A minibinder against a DUF1987 domain-containing protein

The target was a DUF1987 domain-containing protein from Bacteroidota, represented by this sequence: MDIIILKETYDTPKVVLDKDKGIFEISGRSYPEDTAEFYIPILGWITEYVENANENTKFVFKMDYFNSSSYKPFLDILLKLSKLSAAGGNVQVEWYYKEGDWNVKEAGEEFAEIVDLSFTYKTFE

The starting design was a helical minibinder of 87 residues: QTVRSIIDDFEQAARLFGFDELDDAFAEEVRDLRRNGLRDARGAERRFERAADDEGIPRDDPDYRLIIILLRRNLDDFERALRREAR

Here is the predicted structure of the unmutated complex.
Amino acid sequence: MDIIILKETYDTPKVVLDKDKGIFEISGRSYPEDTAEFYIPILGWITEYVENANENTKFVFKMDYFNSSSYKPFLDILLKLSKLSAAGGNVQVEWYYKEGDWNVKEAGEEFAEIVDLSFTYKTFE
Amino acid sequence: QTVRSIIDDFEQAARLFGFDELDDAFAEEVRDLRRNGLRDARGAERRFERAADDEGIPRDDPDYRLIIILLRRNLDDFERALRREAR
């Protein structure tokens, strides 16, 4: 399965999706000019991944910032992972937030109320 | 972030969810807040829930649940922006 490696820019996150190494990470800032265009290949990758997933999946969100339009693709990612978990896969979400950034932490808690996945909250910096 | 920018961000997000009726309801709540000052967020949420009912969106739909969260966050941001502009 091909890997995705996208470098962080000012308004788009770093993305690393590597099945063989077991690395699943979105980090940095998400404020894309065209949100659907940016996330389509990422969502497509995850759709394929969940059809033949690793035994264990640890998906990492480590965001400095994300805008309102980024919530929909984040939810879509999490819903796909929730289906994997419901089918018997071992899925964990690690949700990082900067020390003191309660807005990002609360967003993770809000997602966790919607999706049936185990979230672990961690600080950074 | 300006009042207009906050409205635009929420409208873009709502279009990604495909709930055009909810976008109209949000715009109405923002206009009412601007005219009448701070309103009970619970009241705004109830009116938005009614718009969703009228469009036939079930309350347990994950997209609906998330857009209600975004409504609350954007109303809070909008309220803060209005207070800054009034100074």

The site was mostly helical. Binder helix 1 lay against target Thr35, Ala36, Ser68, Ser69 and Lys72. Binder helix 4 covered a hydrophobic patch of target Tyr71, Leu75, Leu79, Phe111 and Ile114, bordered by Glu110. A structure prediction model's assessment of the interface decided each trial, so structures and outcomes alike were computed, not measured. Each trial was made on the best design so far, the incumbent, and all substitutions were in the binder.

The first trial was p.Leu16Asp/p.Arg65Leu. Leu16 had rested against target Thr35, Ala36, Ser69 and Lys72, while Arg65 touched target Ile114 and hydrogen-bonded to the Glu113 backbone. Put simply, the pair was predicted to make the binder stick less tightly, and it was dropped. The binder shifted, with Leu65 against target Leu79 and Ile114 and Asp16 left without a lasting partner. Lost nonpolar packing at position 16 was a plausible cause, although the substitutions were not separated.

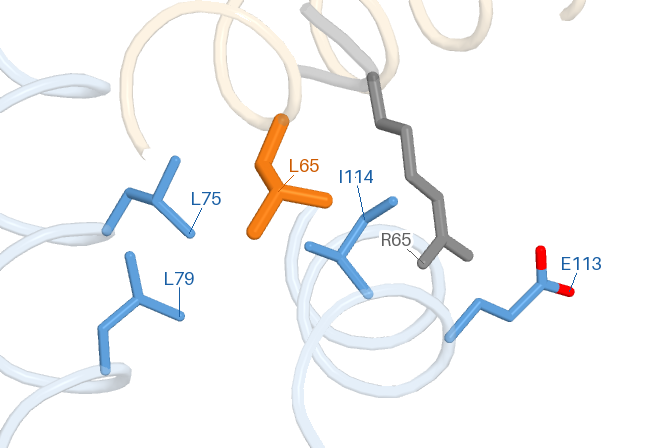
Binder p.Arg65Leu is shown with the old side chain in gray, the new one in orange, and target Leu75, Leu79, Glu113 and Ile114 in blue. Throughout, dashed lines are the polar contacts of just the one model drawn; only those that persist from model to model count as bonds in the text.

The second trial combined p.Ala13Met/p.Leu16Val/p.Pro62Ser/p.Leu66Phe. Besides the Leu16 contacts, it involved those of Ala13 with target Ser68, Pro62 with target Leu79, and Leu66 with target Tyr71, Leu75, Phe111 and Ile114. The modelled complex seemed far more loosely bound. No reliable arrangement emerged, perhaps because several closely fitted side chains changed shape at once.

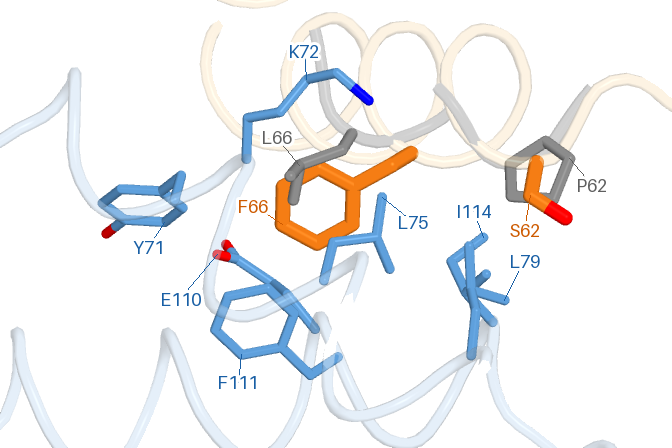
Binder p.Leu66Phe/p.Pro62Ser is shown with target Tyr71, Leu75, Leu79, Phe111 and Ile114.

The third trial, p.Arg73His, replaced an arginine that formed a salt bridge with target Glu110, touched Ala107 and hydrogen-bonded to the Asn103 backbone. Predicted binding went up, and the variant became the incumbent. His73 hydrogen-bonded to target Glu110, while binder Asp9, Gln12 and Asn74 gained contacts with target Asn67, Thr35 and Ser68, respectively. The shorter side chain may have let both helices settle more favorably.

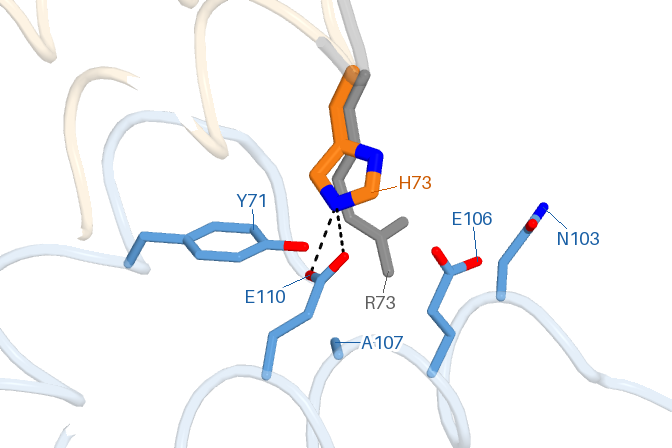
Binder p.Arg73His is shown with target Tyr71, Asn103, Ala107 and Glu110.

The fourth trial was p.Phe10Tyr/p.Ala13Asp/p.Leu16Arg/p.Leu66Lys. Phe10 had no persistent target contact, Ala13 and Leu16 supplied packing from helix 1, and Leu66 sat on the hydrophobic patch. With these included, the binder was expected to fall far short of the incumbent. It could not be placed with confidence, probably because charges now occupied three nonpolar contact positions.

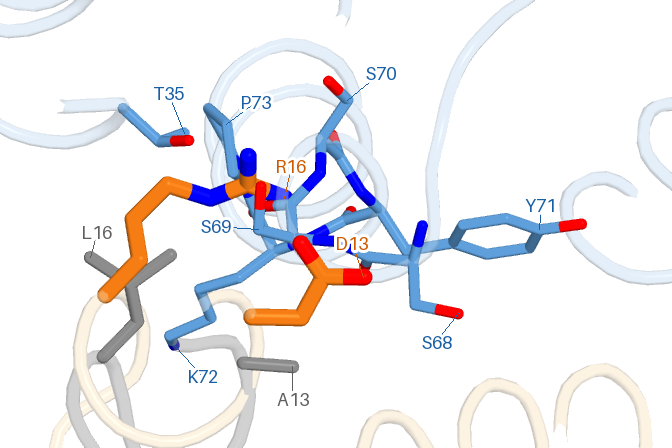
Binder p.Leu16Arg/p.Ala13Asp is overlaid on the earlier pose, near target Thr35, Ser68, Ser69 and Lys72.

The fifth trial made p.Pro62Ile alone, where the proline now touched target Leu75, Leu79 and Ile114. Binding dropped sharply, according to the model, and the docking became uncertain. Since isoleucine is also hydrophobic, the proline's compact ring or its restraint on the backbone may have mattered.

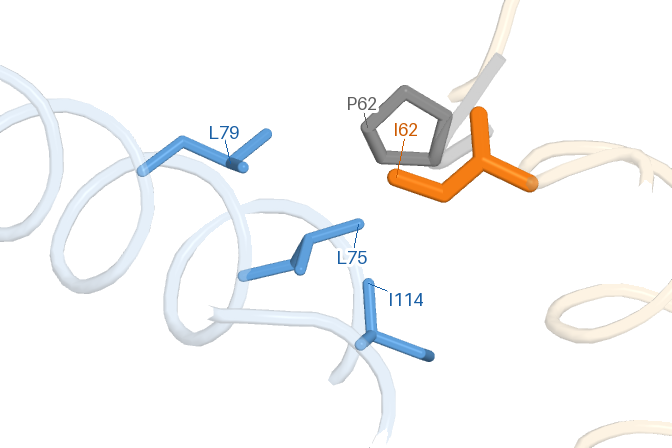
Binder p.Pro62Ile is shown with target Leu75, Leu79 and Ile114.

The sixth trial was p.Asp9Asn/p.Gln12Leu/p.Phe17Met/p.Leu66Asp. Asp9 and Gln12 had hydrogen-bonded to target Asn67 and Thr35, respectively, Phe17 leaned on target Lys72, and Leu66 covered the patch. Computed binding came out far weaker than the incumbent's, with no dependable geometry. Burying a carboxylate at position 66 would be costly, but the other substitutions could have contributed.

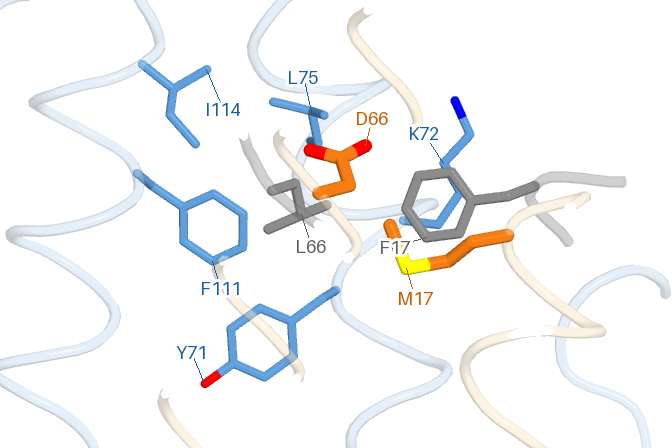
Binder p.Leu66Asp/p.Phe17Met is overlaid on the earlier pose, near target Tyr71, Lys72, Leu75 and Ile114.

The seventh trial, p.Phe10Leu/p.Leu70Asn, changed a phenylalanine without a regular target partner and a leucine lying against target Ser68 and Tyr71. In short, the binder was predicted to stick much less tightly. Its placement was unresolved. A polar amide may have suited the target's tyrosine ring poorly, or Phe10 may have supported the binder's fold.

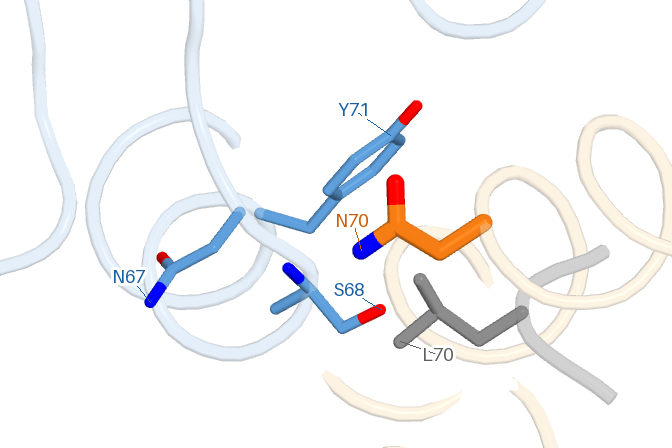
Binder p.Leu70Asn is overlaid on the earlier pose, near target Asn67, Ser68 and Tyr71.

The eighth trial was p.Leu66Met/p.Asn74Ala. Leu66 had touched target Tyr71, Leu75 and Ile114, and Asn74 hydrogen-bonded to target Ser68. The modelled complex seemed more tightly bound, and both substitutions were carried forward. Met66 kept the leucine's partners and also reached target Phe111. Ala74 made no lasting contact, and the binder lost the Gln12 hydrogen bonds and Asp9 packing. Flexible methionine may have fitted the patch well enough to offset these losses, though its effect was not isolated.

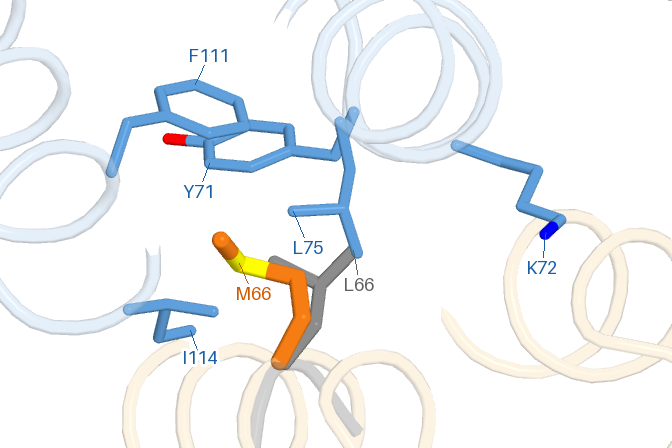
Binder p.Leu66Met is shown with target Tyr71, Leu75, Phe111 and Ile114.

The ninth trial combined p.Ala13Gly/p.Leu16Trp/p.Phe17Leu/p.Asp63Ser. Ala13 had touched target Ser68, and the other three all met target Lys72, Asp63 through a salt bridge. Predicted binding went down steeply, and no trustworthy complex was obtained. Disturbing the lysine's surroundings was one possible cause, and loosening helix 1 with glycine was another.

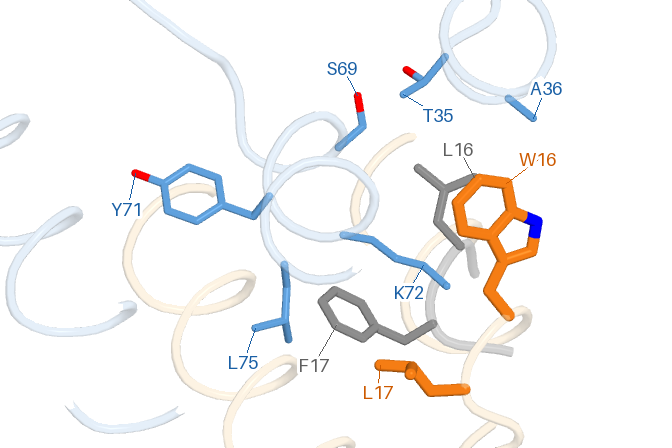
Binder p.Leu16Trp/p.Phe17Leu is shown with target Thr35, Ser69, Tyr71 and Lys72.

The tenth trial was p.Arg65Met/p.Met66Phe. Arg65 had engaged target Ile114 and the Glu113 backbone, and Met66 spanned the patch. Carrying this pair, the binder was expected to underperform the incumbent by a wide margin. Met65 still touched target Ile114 but lacked the hydrogen bond, while Phe66 kept all of methionine's partners and added target Glu110. The contacts hardly explained so large a decline, though a rigid ring may have fitted awkwardly.

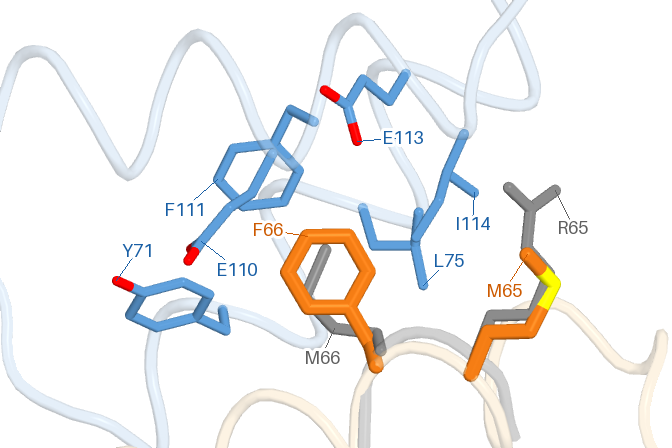
Binder p.Met66Phe/p.Arg65Met is shown with target Tyr71, Phe111, Glu113 and Ile114.

The eleventh trial, p.Ile6Leu, altered a helix 1 residue with no sustained target contact. Binding dropped, according to the model. Leu6 had no target partner either, so the contacts offered no explanation.

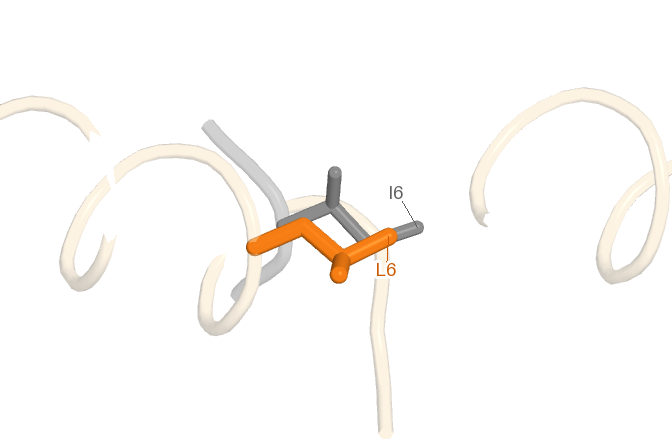
Binder p.Ile6Leu is shown with no target residue close enough to draw.

The twelfth trial, p.Asp63Lys/p.Met66Arg, replaced the methionine on the patch and an aspartate that paired with target Lys72 close to target Asp76. Computed binding came out far weaker than the incumbent's, with no convincing bound arrangement. Repulsion from target Lys72 and a charge on the hydrophobic patch were both likely penalties.

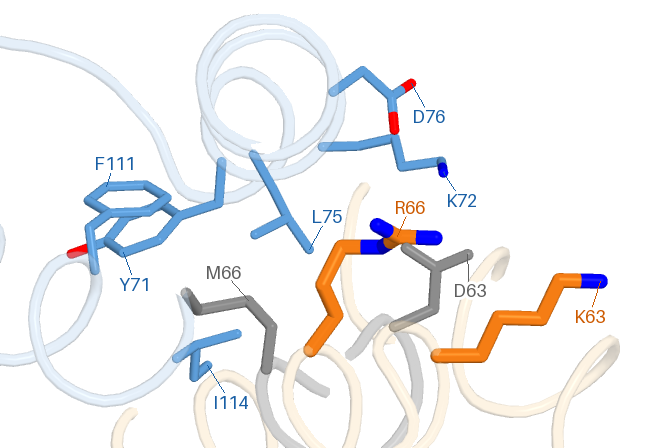
Binder p.Met66Arg/p.Asp63Lys is overlaid on the earlier pose, near target Lys72, Leu75, Asp76 and Phe111.

The thirteenth trial was p.Leu16His/p.Phe17Gln/p.Arg65Leu/p.Met66Lys. The first two residues had shared target Lys72 as a partner, and the last two shared target Ile114. Put simply, the set was predicted to make the binder hold far less tightly. Its position was indeterminate, plausibly because both helices had traded hydrophobic contact residues for polar ones.

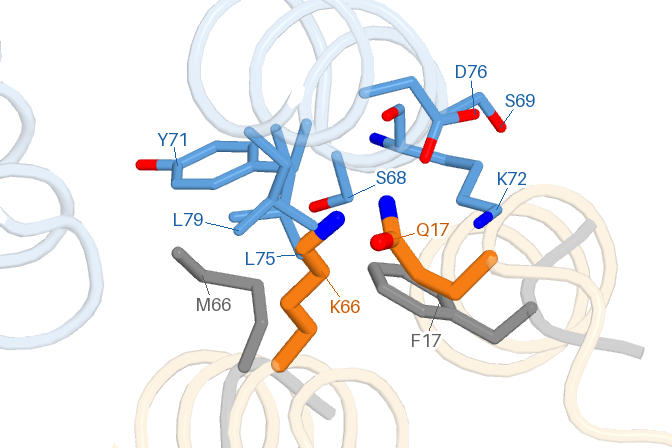
Binder p.Met66Lys/p.Phe17Gln is overlaid on the earlier pose, near target Tyr71, Lys72 and Leu75.

The fourteenth trial made p.Ser5Glu, at a serine that did not regularly meet the target. The modelled complex seemed about as tightly bound, and the incumbent stayed. Glu5 likewise found no partner, which suggested that its charge remained in solvent.

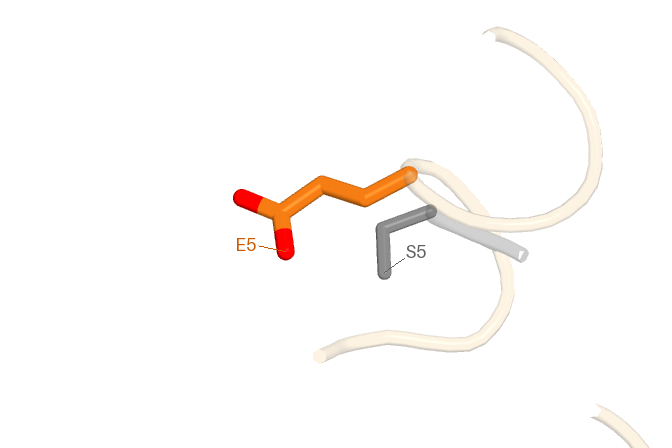
Binder p.Ser5Glu is shown with no target residue close enough to draw.

The fifteenth trial, p.Ile69Arg, replaced an isoleucine lying against target Glu110. Predicted binding went far down, and the binder could not be docked reliably. Although arginine offered a complementary charge, the position apparently called for compact nonpolar packing along the glutamate's side chain.

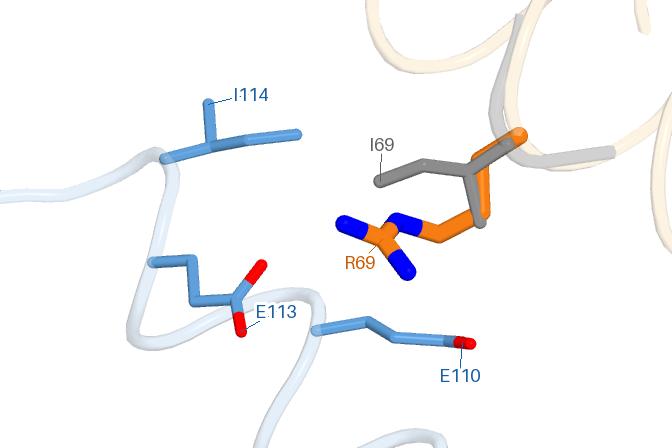
Binder p.Ile69Arg is overlaid on the earlier pose, near target Glu110, Glu113 and Ile114.

The sixteenth trial combined p.Glu21Gly/p.Ile67Ala/p.Leu70Ala/p.Asp76Arg. Of the old residues, only Leu70 had consistently touched the target, at Tyr71. With these included, the binder was expected to outbind the incumbent by a wide margin, and all four were kept. Ala70 still met target Tyr71, Arg76 formed a salt bridge with target Glu106, and binder Gln1 and Asp9 gained hydrogen bonds to target Tyr65 and Asn67, respectively. The new charge pair and a closer approach allowed by smaller side chains were plausible reasons, but no single substitution could be credited.

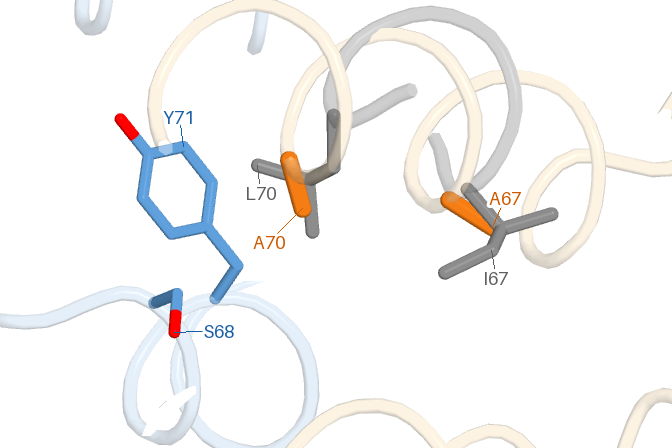
Binder p.Leu70Ala/p.Ile67Ala is shown with target Ser68 and Tyr71.

The seventeenth trial was p.Gln1Arg/p.Pro62Ile. Gln1 had hydrogen-bonded to target Tyr65, and Pro62 touched target Leu79. Binding dropped, according to the model. Arg1 rested on target Tyr65, and Ile62 met target Leu75 and Ile114. Binder His73 exchanged target Glu110 for Tyr71 and the Phe66 backbone, and binder Arg76 lost its salt bridge. Together with the fifth trial, this suggested that the proline helped to position helix 4.

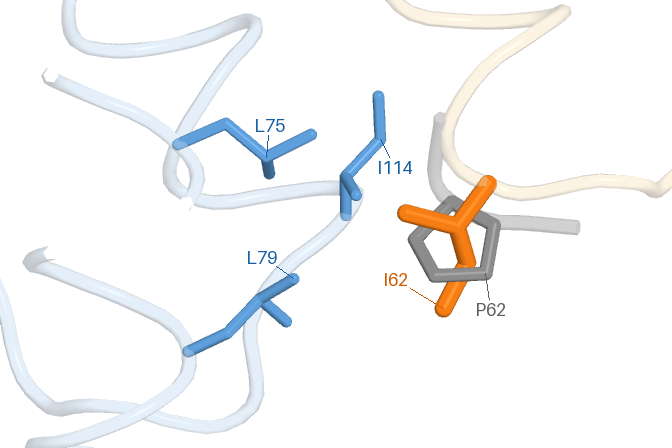
Binder p.Pro62Ile is shown with target Leu75, Leu79 and Ile114.

The eighteenth trial, p.Gln1Arg/p.Gln12Glu, changed the same terminal glutamine and another that hydrogen-bonded to target Thr35 and the Glu33 backbone. Computed binding came out about equal to the incumbent's, and neither substitution was retained. Arg1 again lay on target Tyr65. Glu12 kept hydrogen bonds to target Thr35 and added packing there and on Ser69, which may have balanced its nearness to the like charge of target Asp34.

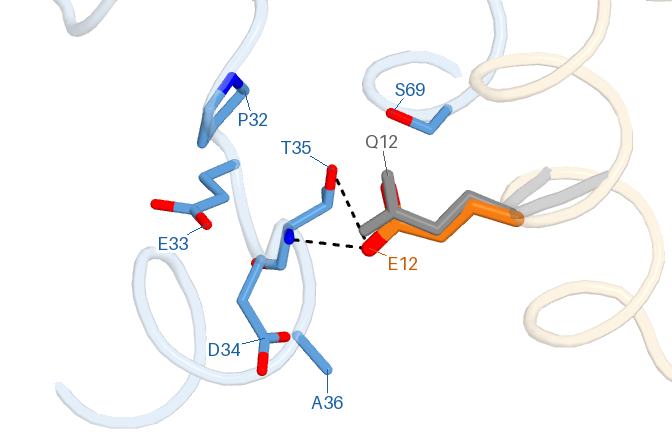
Binder p.Gln12Glu is shown with target Glu33, Asp34, Thr35 and Ser69.

The nineteenth trial was p.Phe10Tyr/p.Gln12Arg/p.Leu16Ile/p.Ala70Gln. The Phe10 backbone had hydrogen-bonded to target Ser68, Gln12 and Leu16 engaged the surface around target Thr35, and Ala70 touched target Tyr71. In short, the binder was predicted to stick far less tightly. No well-defined complex remained. Crowding at position 70 or altered branching at position 16 might have been responsible.

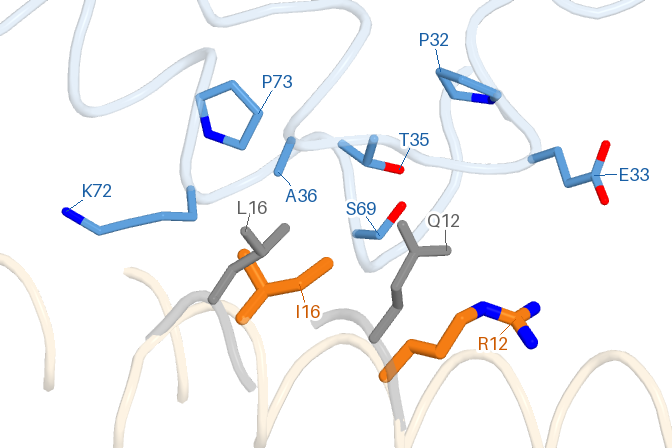
Binder p.Leu16Ile/p.Gln12Arg is overlaid on the earlier pose, near target Glu33, Thr35, Ser69 and Lys72.

The best design was that of the sixteenth trial, carrying p.Glu21Gly/p.Leu66Met/p.Ile67Ala/p.Leu70Ala/p.Arg73His/p.Asn74Ala/p.Asp76Arg. Its interface was confidently modelled, and it was predicted to bind far better than the starting design. Its sequence was: QTVRSIIDDFEQAARLFGFDGLDDAFAEEVRDLRRNGLRDARGAERRFERAADDEGIPRDDPDYRMAIIALRHALRDFERALRREAR

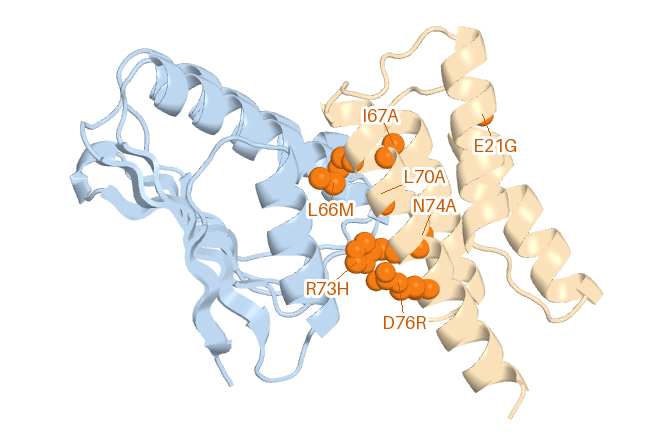
The final complex is shown with the target in pale blue, the binder in pale orange, and side chains that differ from the start as orange spheres.

Against this target, the predictions favored a closely fitted nonpolar center with polar partners around it. On binder helix 4, that meant a flexible hydrophobic Met66 over target Tyr71, Leu75, Phe111 and Ile114, flanked by binder Pro62, Ile69 and a small Ala70. Around these, binder Asp63 paired with target Lys72, His73 with target Glu110, and Arg76 with target Glu106. On helix 1, the favored arrangement placed a small Ala13 against target Ser68 and Ser69 and hydrophobic Leu16 and Phe17 around target Lys72, while binder Asp9 and Gln12 supplied hydrogen bonds.

Single substitutions supported the preferences for binder Ile6, Pro62, Ile69 and His73, whereas the rest depended on combined changes. The predictions argued against replacing Pro62 and against arginine at position 69. With less certainty about individual causes, they also disfavored a charge or an aromatic ring at binder position 16 or 66, a polar amide at 70, and loss of the acid at 63.